User: The target is a GNAT acetyltransferase domain-containing protein from Sharpea.

Target sequence: MLQSEKVKANQREVIELYHSCFPPEEKFPFDQLMNLSARRDVEFLAYYDHQMFVGFTFSIIGPQSVFVLYFAVNQKLRNKGYGSEILKLLKERYEKAINLNIEALDPSSSNINERLRRYVFYKKNGFMNTHYKLLLAHGEYAILSTPGFDMESYKKTIQILDKQLPEIK

Starting minibinder: MRRFSRRTIRAFIKKAAKAIADLFEEDEDGNSKSFERIEEALQKKLERYDTDDFEDLVDKVVDAIFDFLESQ

Backbone model:
């Protein structure tokens, strides 16, 4: 059973995984994540199998939904079901629909196989395509959710980070 | 909108079956020897499926794969 704990300042394994998994255009500076994690409506968690770091999540806890901004599994452990275990823990931890964004399925993209794998992974773990899209400067993203998705709830949760609401297609 | 050709649909089914076979190997439920079985079953099951919407194609193929795996 995985244990979770709050990410600490200068936690090297989390910092390294964060920078290896997310492109610059998707990333806040790590220090800003730490500052945001002091809020009661943000949870920045590292997950462990005993002493072994397996991954992290950065989640925004809204009144009616939870938005997972970042989710990464230790690259050396990806063949062991840890991603599914983390999602199970999130579903158990929150009594709210869990929302997240993934790169939209685009048959012309050079990484369509990776996008398909992510989509199948989330679908296997109880996420459904909401059929809402976000058009960002660097690409189009699909919104996925566990049961109970509500677009106004999603928007309220995103607003906690004081962000402009994405354009919905 | 223009419907996808049979060739395009068959190629996507092959890609999806490969991606899913690889995922199940990573997720302890996978059986690498099942890629060819998954692809063959889906090509037959979806041989008359027709669409002009890529998200519909993906969802149809993915649902069919999960149905196939449940029937095993």

All structures and effects on binding here are computed, not measured.

What does the mutation D59E, in the binder's helix 3, do?

Model: Predicted binding is improved, and this becomes the working design. D59 hydrogen-bonds to target Y119, whereas E59 bonds to target N129 and H131. Glutamate keeps the charge, and its extra length probably helps it reach H131.

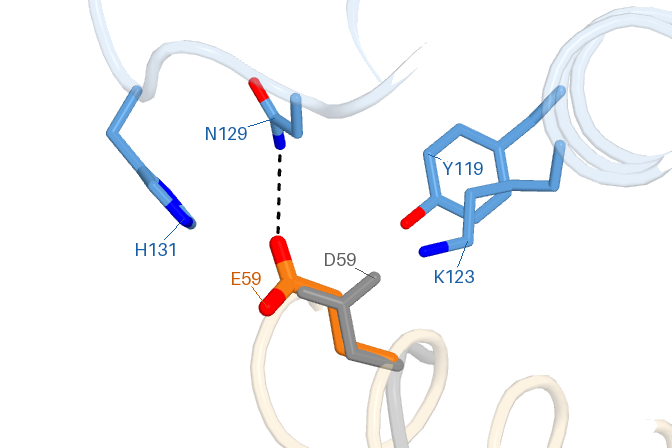
D59E near target Y119, K123, N129 and H131, with the old side chain gray, the new one orange and target residues blue. Each close-up shows one of several predicted models, with close polar atoms joined by dashes; the text follows the consensus of the predictions, so the two can differ.

User: What about F66Y, further along that helix?

Model: It ranks lower, so F66 stays. The phenylalanine lies against target K123 and K124. An added hydroxyl may fit poorly there, but the variant has no reliable pose to check.

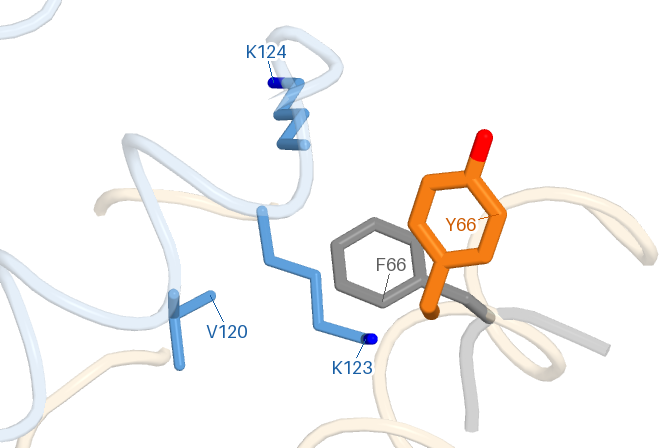
F66Y with target V120, K123 and K124.

User: And V62A, also in helix 3?

Model: It scores far below the working design and is dropped. V62 rests against target Y119, and with alanine the binder cannot be placed confidently. A lone methyl is probably too small to cover that ring.

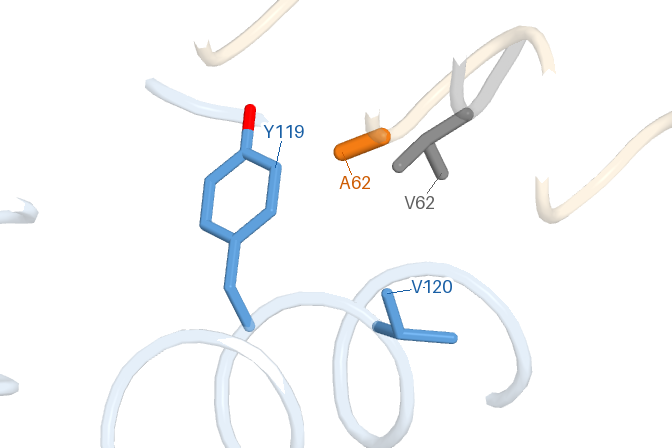
V62A with target Y119 and V120.

User: The next step combines F4Y and D50S in loops, T8L in helix 1 and E55F in helix 3. How does it fare?

Model: It ranks far higher, and all four mutations are kept. E55 has a hydrogen bond to target N129 and a salt bridge to K133; F55 instead nestles among target I102, L105, Y119, N129 and A142, a largely nonpolar patch suited to an aromatic ring. Binder D53 takes over the bridge to K133. L8 gains contact with target P107, while positions 4 and 50 have no stable partner before or after. The new packing plausibly helps, though no mutation is isolated here.

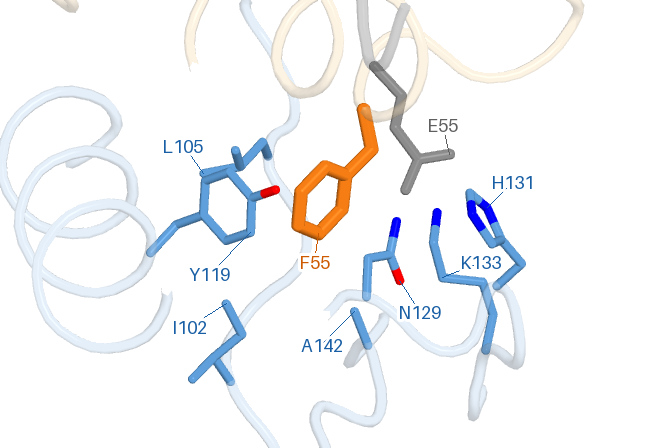
E55F with target I102, L105, Y119, N129, H131, K133 and A142.

User: What happens with D53E, in the loop before helix 3?

Model: Predicted binding is greatly reduced, so D53 remains. The salt bridge to target K133 disappears, the pose shifts, and binder F55 loses target I102. This bridge seems to depend on length as well as charge.

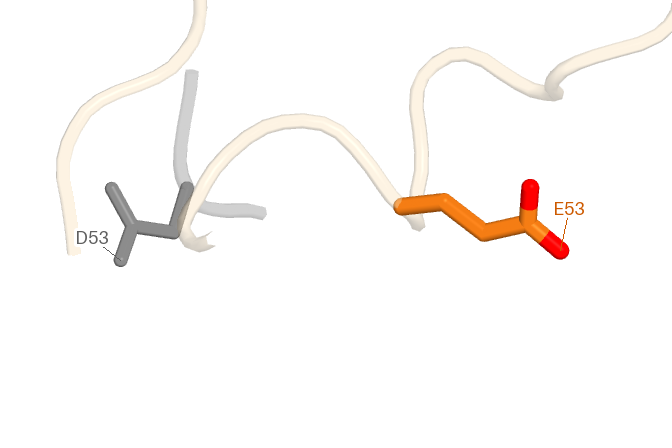
D53E, with the old binder laid onto the new pose.

User: How about F12A, K15A and L23E, all in helix 1?

Model: The set is predicted to be beneficial and is carried forward. E23 keeps leucine's contacts with target V120 and K124, adding contact with F121 and a salt bridge to K124. Glutamate can offer its carbon stem to the nonpolar residues and its charge to the lysine. Meanwhile, A12 gives up target P107 and I112, and A15 loses a hydrogen bond to N113. The individual effects cannot be separated.

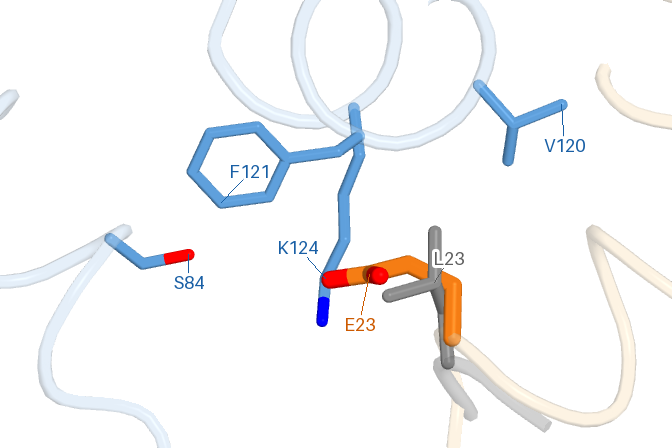
L23E with target S84, V120, F121 and K124.

User: And R2K and N31G in loops, with I9K in helix 1?

Model: By the model, this variant is much less likely to bind, and it is set aside. None of these positions steadily touches the target, before or after. Binder L8 loses target P107 and F55 loses I102, but the contacts do not reveal why.

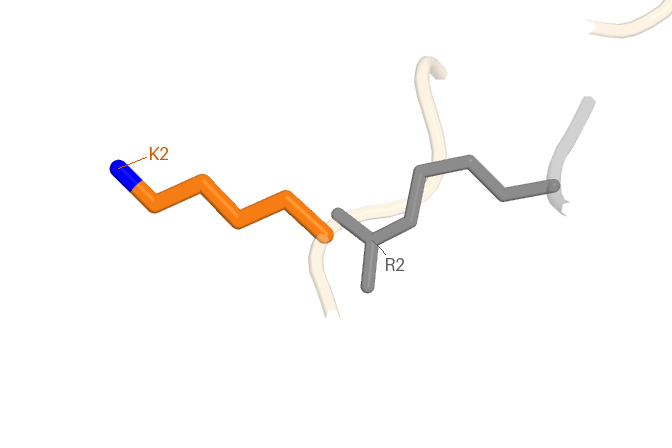
R2K, with the old binder superimposed on the new pose.

User: What of A16L in helix 1, T51K in a loop and S71A in helix 3?

Model: Together they rank far lower and are discarded. L16 presses against target L116, which alanine only grazes, and positions 51 and 71 remain without partners. Binder F55 again loses target I102. Added bulk at 16 might disturb the fit, but the other mutations could be responsible.

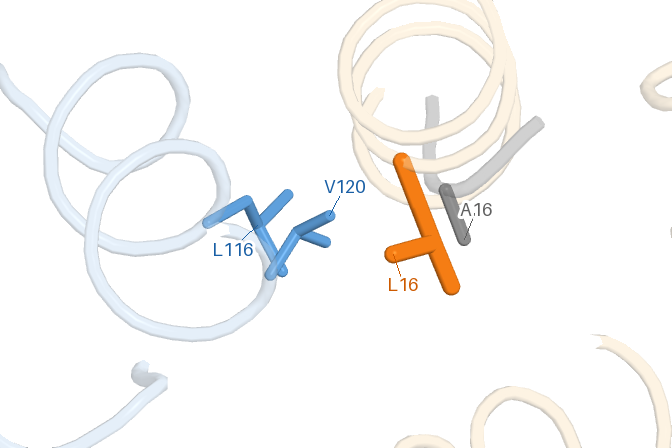
A16L with target L116 and V120.

User: Suppose helix 1 takes L8I and A16Y, and helix 3 takes D56S and D63E?

Model: That is predicted to be strongly deleterious, so none is kept. In the working design, L8 touches target P107, D63 pairs with K123, and A16 and D56 skim L116 and H131, respectively. The variant has no dependable pose, leaving the cause unresolved.

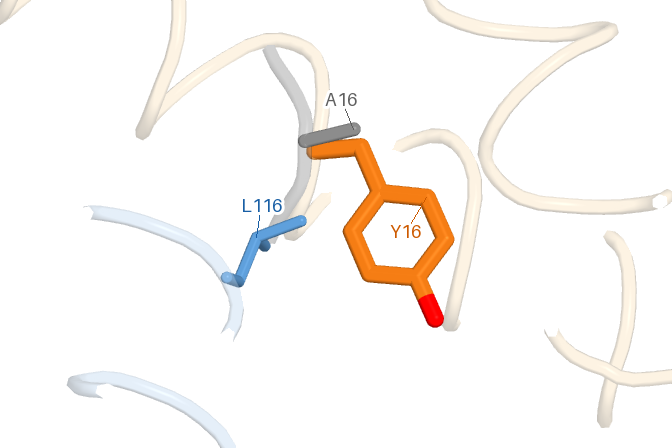
A16Y with target L116.

User: How does V62A do on the current working design?

Model: It again scores far below, and valine stays. V62 still meets target Y119, and the alanine variant again cannot be placed reliably. The same result in two backgrounds suggests that this nonpolar bulk matters.

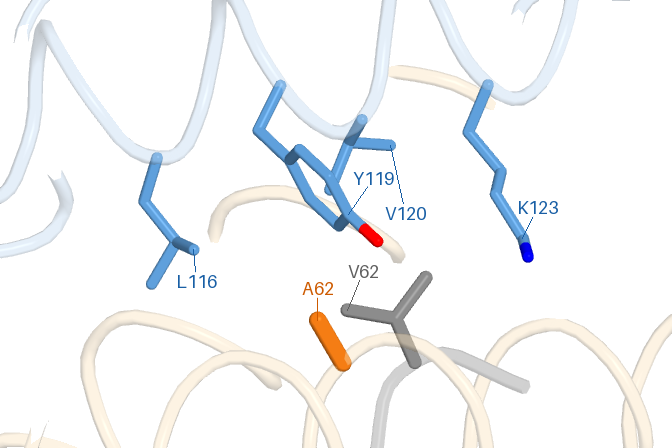
V62A with target L116, Y119, V120 and K123.

User: And A21I, in helix 1?

Model: Predicted binding is essentially unchanged, and A21 is retained. Neither side chain makes lasting contact with the target, which may explain the tolerance.

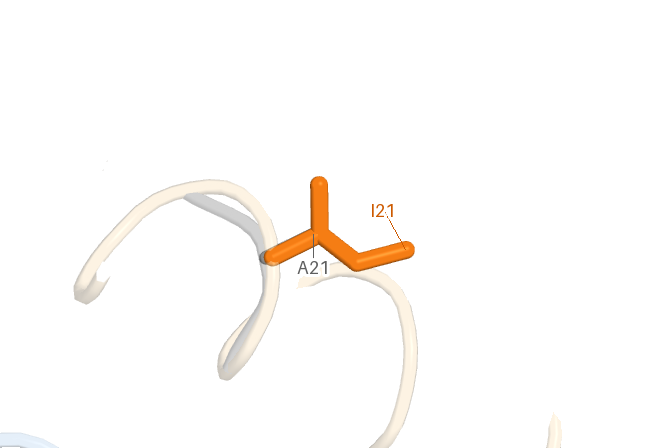
A close-up of A21I.

User: What does the loop mutation D29L do?

Model: It ranks higher and joins the working design. Neither D29 nor L29 has a steady target partner, although binder V62 gains contact with target K123. Any benefit is presumably indirect, and the contacts do not establish its cause.

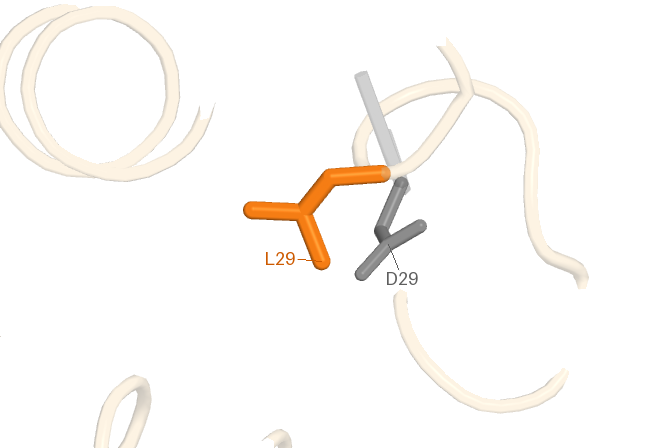
A close-up of D29L.

User: How do A15R, I20M and F24Q in helix 1 fare with F66E in helix 3?

Model: They score far below the working design and are not adopted. R15 gains a hydrogen bond to target N113, and M20 keeps isoleucine's contact with V120. However, Q24 only brushes target K124, where F24 sits snugly, and E66 trades the ring's packing against V120, K123 and K124 for a salt bridge to K123. Binder E23 also loses its bridge to K124. The new polar bonds may be poor compensation for the aromatic packing.

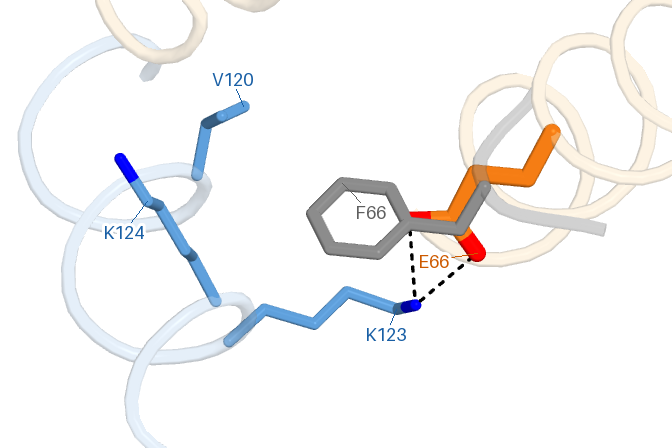
F66E with target V120, K123 and K124.

User: What about F55V alone, in helix 3?

Model: Predicted binding is sharply reduced, so F55 stays. Its ring spans target I102, L105, Y119, N129 and A142, while the valine variant yields no trustworthy pose. Being nonpolar is apparently insufficient without the ring's size or shape.

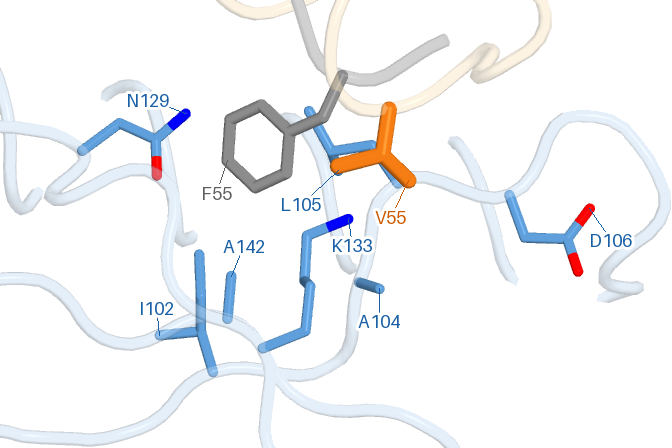
F55V laid onto the earlier design's pose, with target I102, A104, L105, D106, N129, K133 and A142.

User: And E59S, one turn along?

Model: It ranks far lower, and E59 is kept. Serine hydrogen-bonds to target N129 in place of H131, and binder E23 loses its salt bridge to K124. As with aspartate, the shorter side chain seems unable to reach H131.

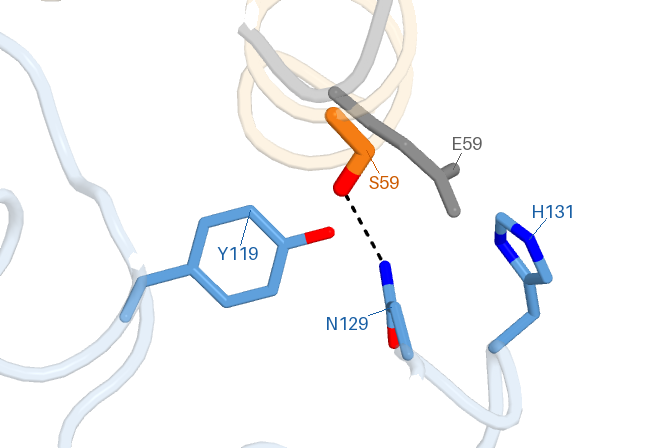
E59S with target Y119, N129 and H131.

User: What comes of A15L and E23D in helix 1, D53S in the loop and E59Q in helix 3?

Model: The model makes this variant much less likely to bind, so the working design stands. L15 makes fuller contact with target L116. D23 keeps the bridge to target K124 but loses V120, S53 loses the bridge to K133, and Q59 leaves H131 to lie against L105 and Y119. Any of these losses could contribute.

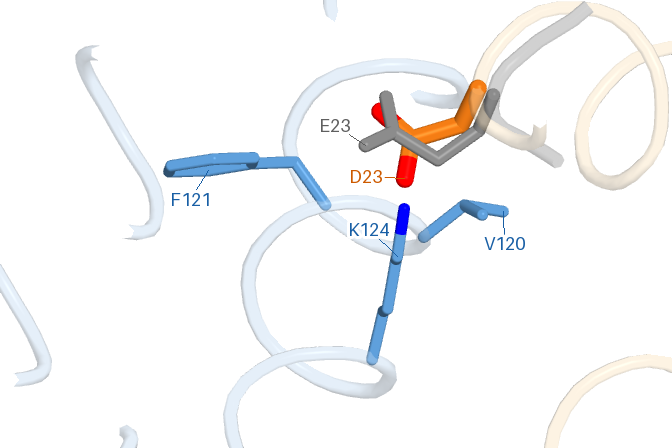
E23D with target V120, F121 and K124.

User: And A16N in helix 1, with F55Q, D56E and F66Y in helix 3?

Model: This step is predicted to be strongly deleterious and is dropped. It alters both the F55 and F66 packing sites, along with D56, which now hydrogen-bonds to target H131, and A16, beside L116. No convincing pose emerges. Earlier single mutations make positions 55 and 66 plausible causes.

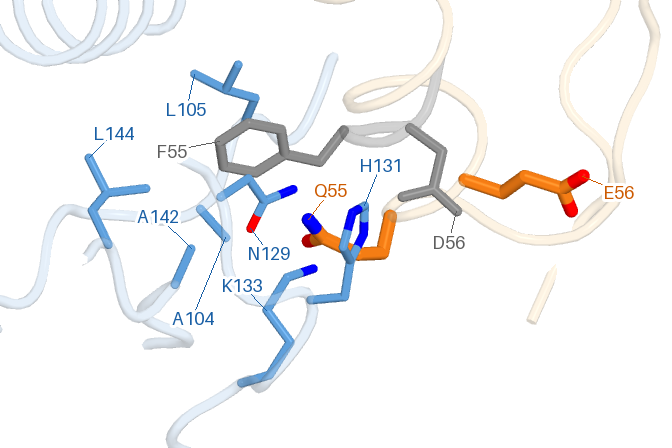
F55Q and D56E laid onto the earlier design's pose, with target A104, L105, N129, H131, K133, A142 and L144.

User: Which design ranks highest overall?

Model: The one carrying F4Y, T8L, F12A, K15A, L23E, D29L, D50S, E55F and D59E. It scores far above the start, and its interface is confidently predicted.

Final sequence: MRRYSRRLIRAAIKAAAKAIADEFEEDELGNSKSFERIEEALQKKLERYSTDDFFDLVEKVVDAIFDFLESQ

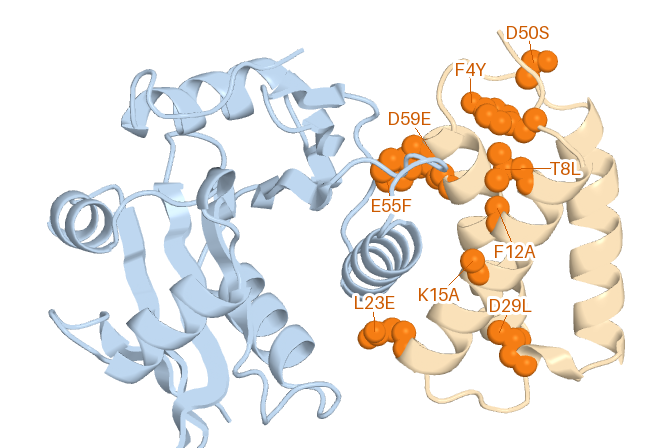
The final complex, with the target pale blue, the binder pale orange and side chains that differ from the start as orange spheres.

User: What does this target want from a binder?

Model: The predictions favor a nonpolar face on helix 3: a large ring at 55 for the patch around target I102 and L105, valine at 62 against Y119, and phenylalanine at 66 across V120, K123 and K124. Around it, they favor acids of suitable length, with binder D53 meeting target K133 and E59 reaching H131. Binder D63 also pairs with K123, though it is never changed alone.

On helix 1, the favored design sets L8 against target P107, I20 against V120, D22 against R117, and E23 and F24 against K124, although no step isolates these choices.

The predictions argue against shrinking binder positions 55, 59 or 62, lengthening D53, or adding a hydroxyl to F66. Larger residues at 16 and polar replacements for the interface rings also look unfavorable, but that evidence comes only from combined mutations.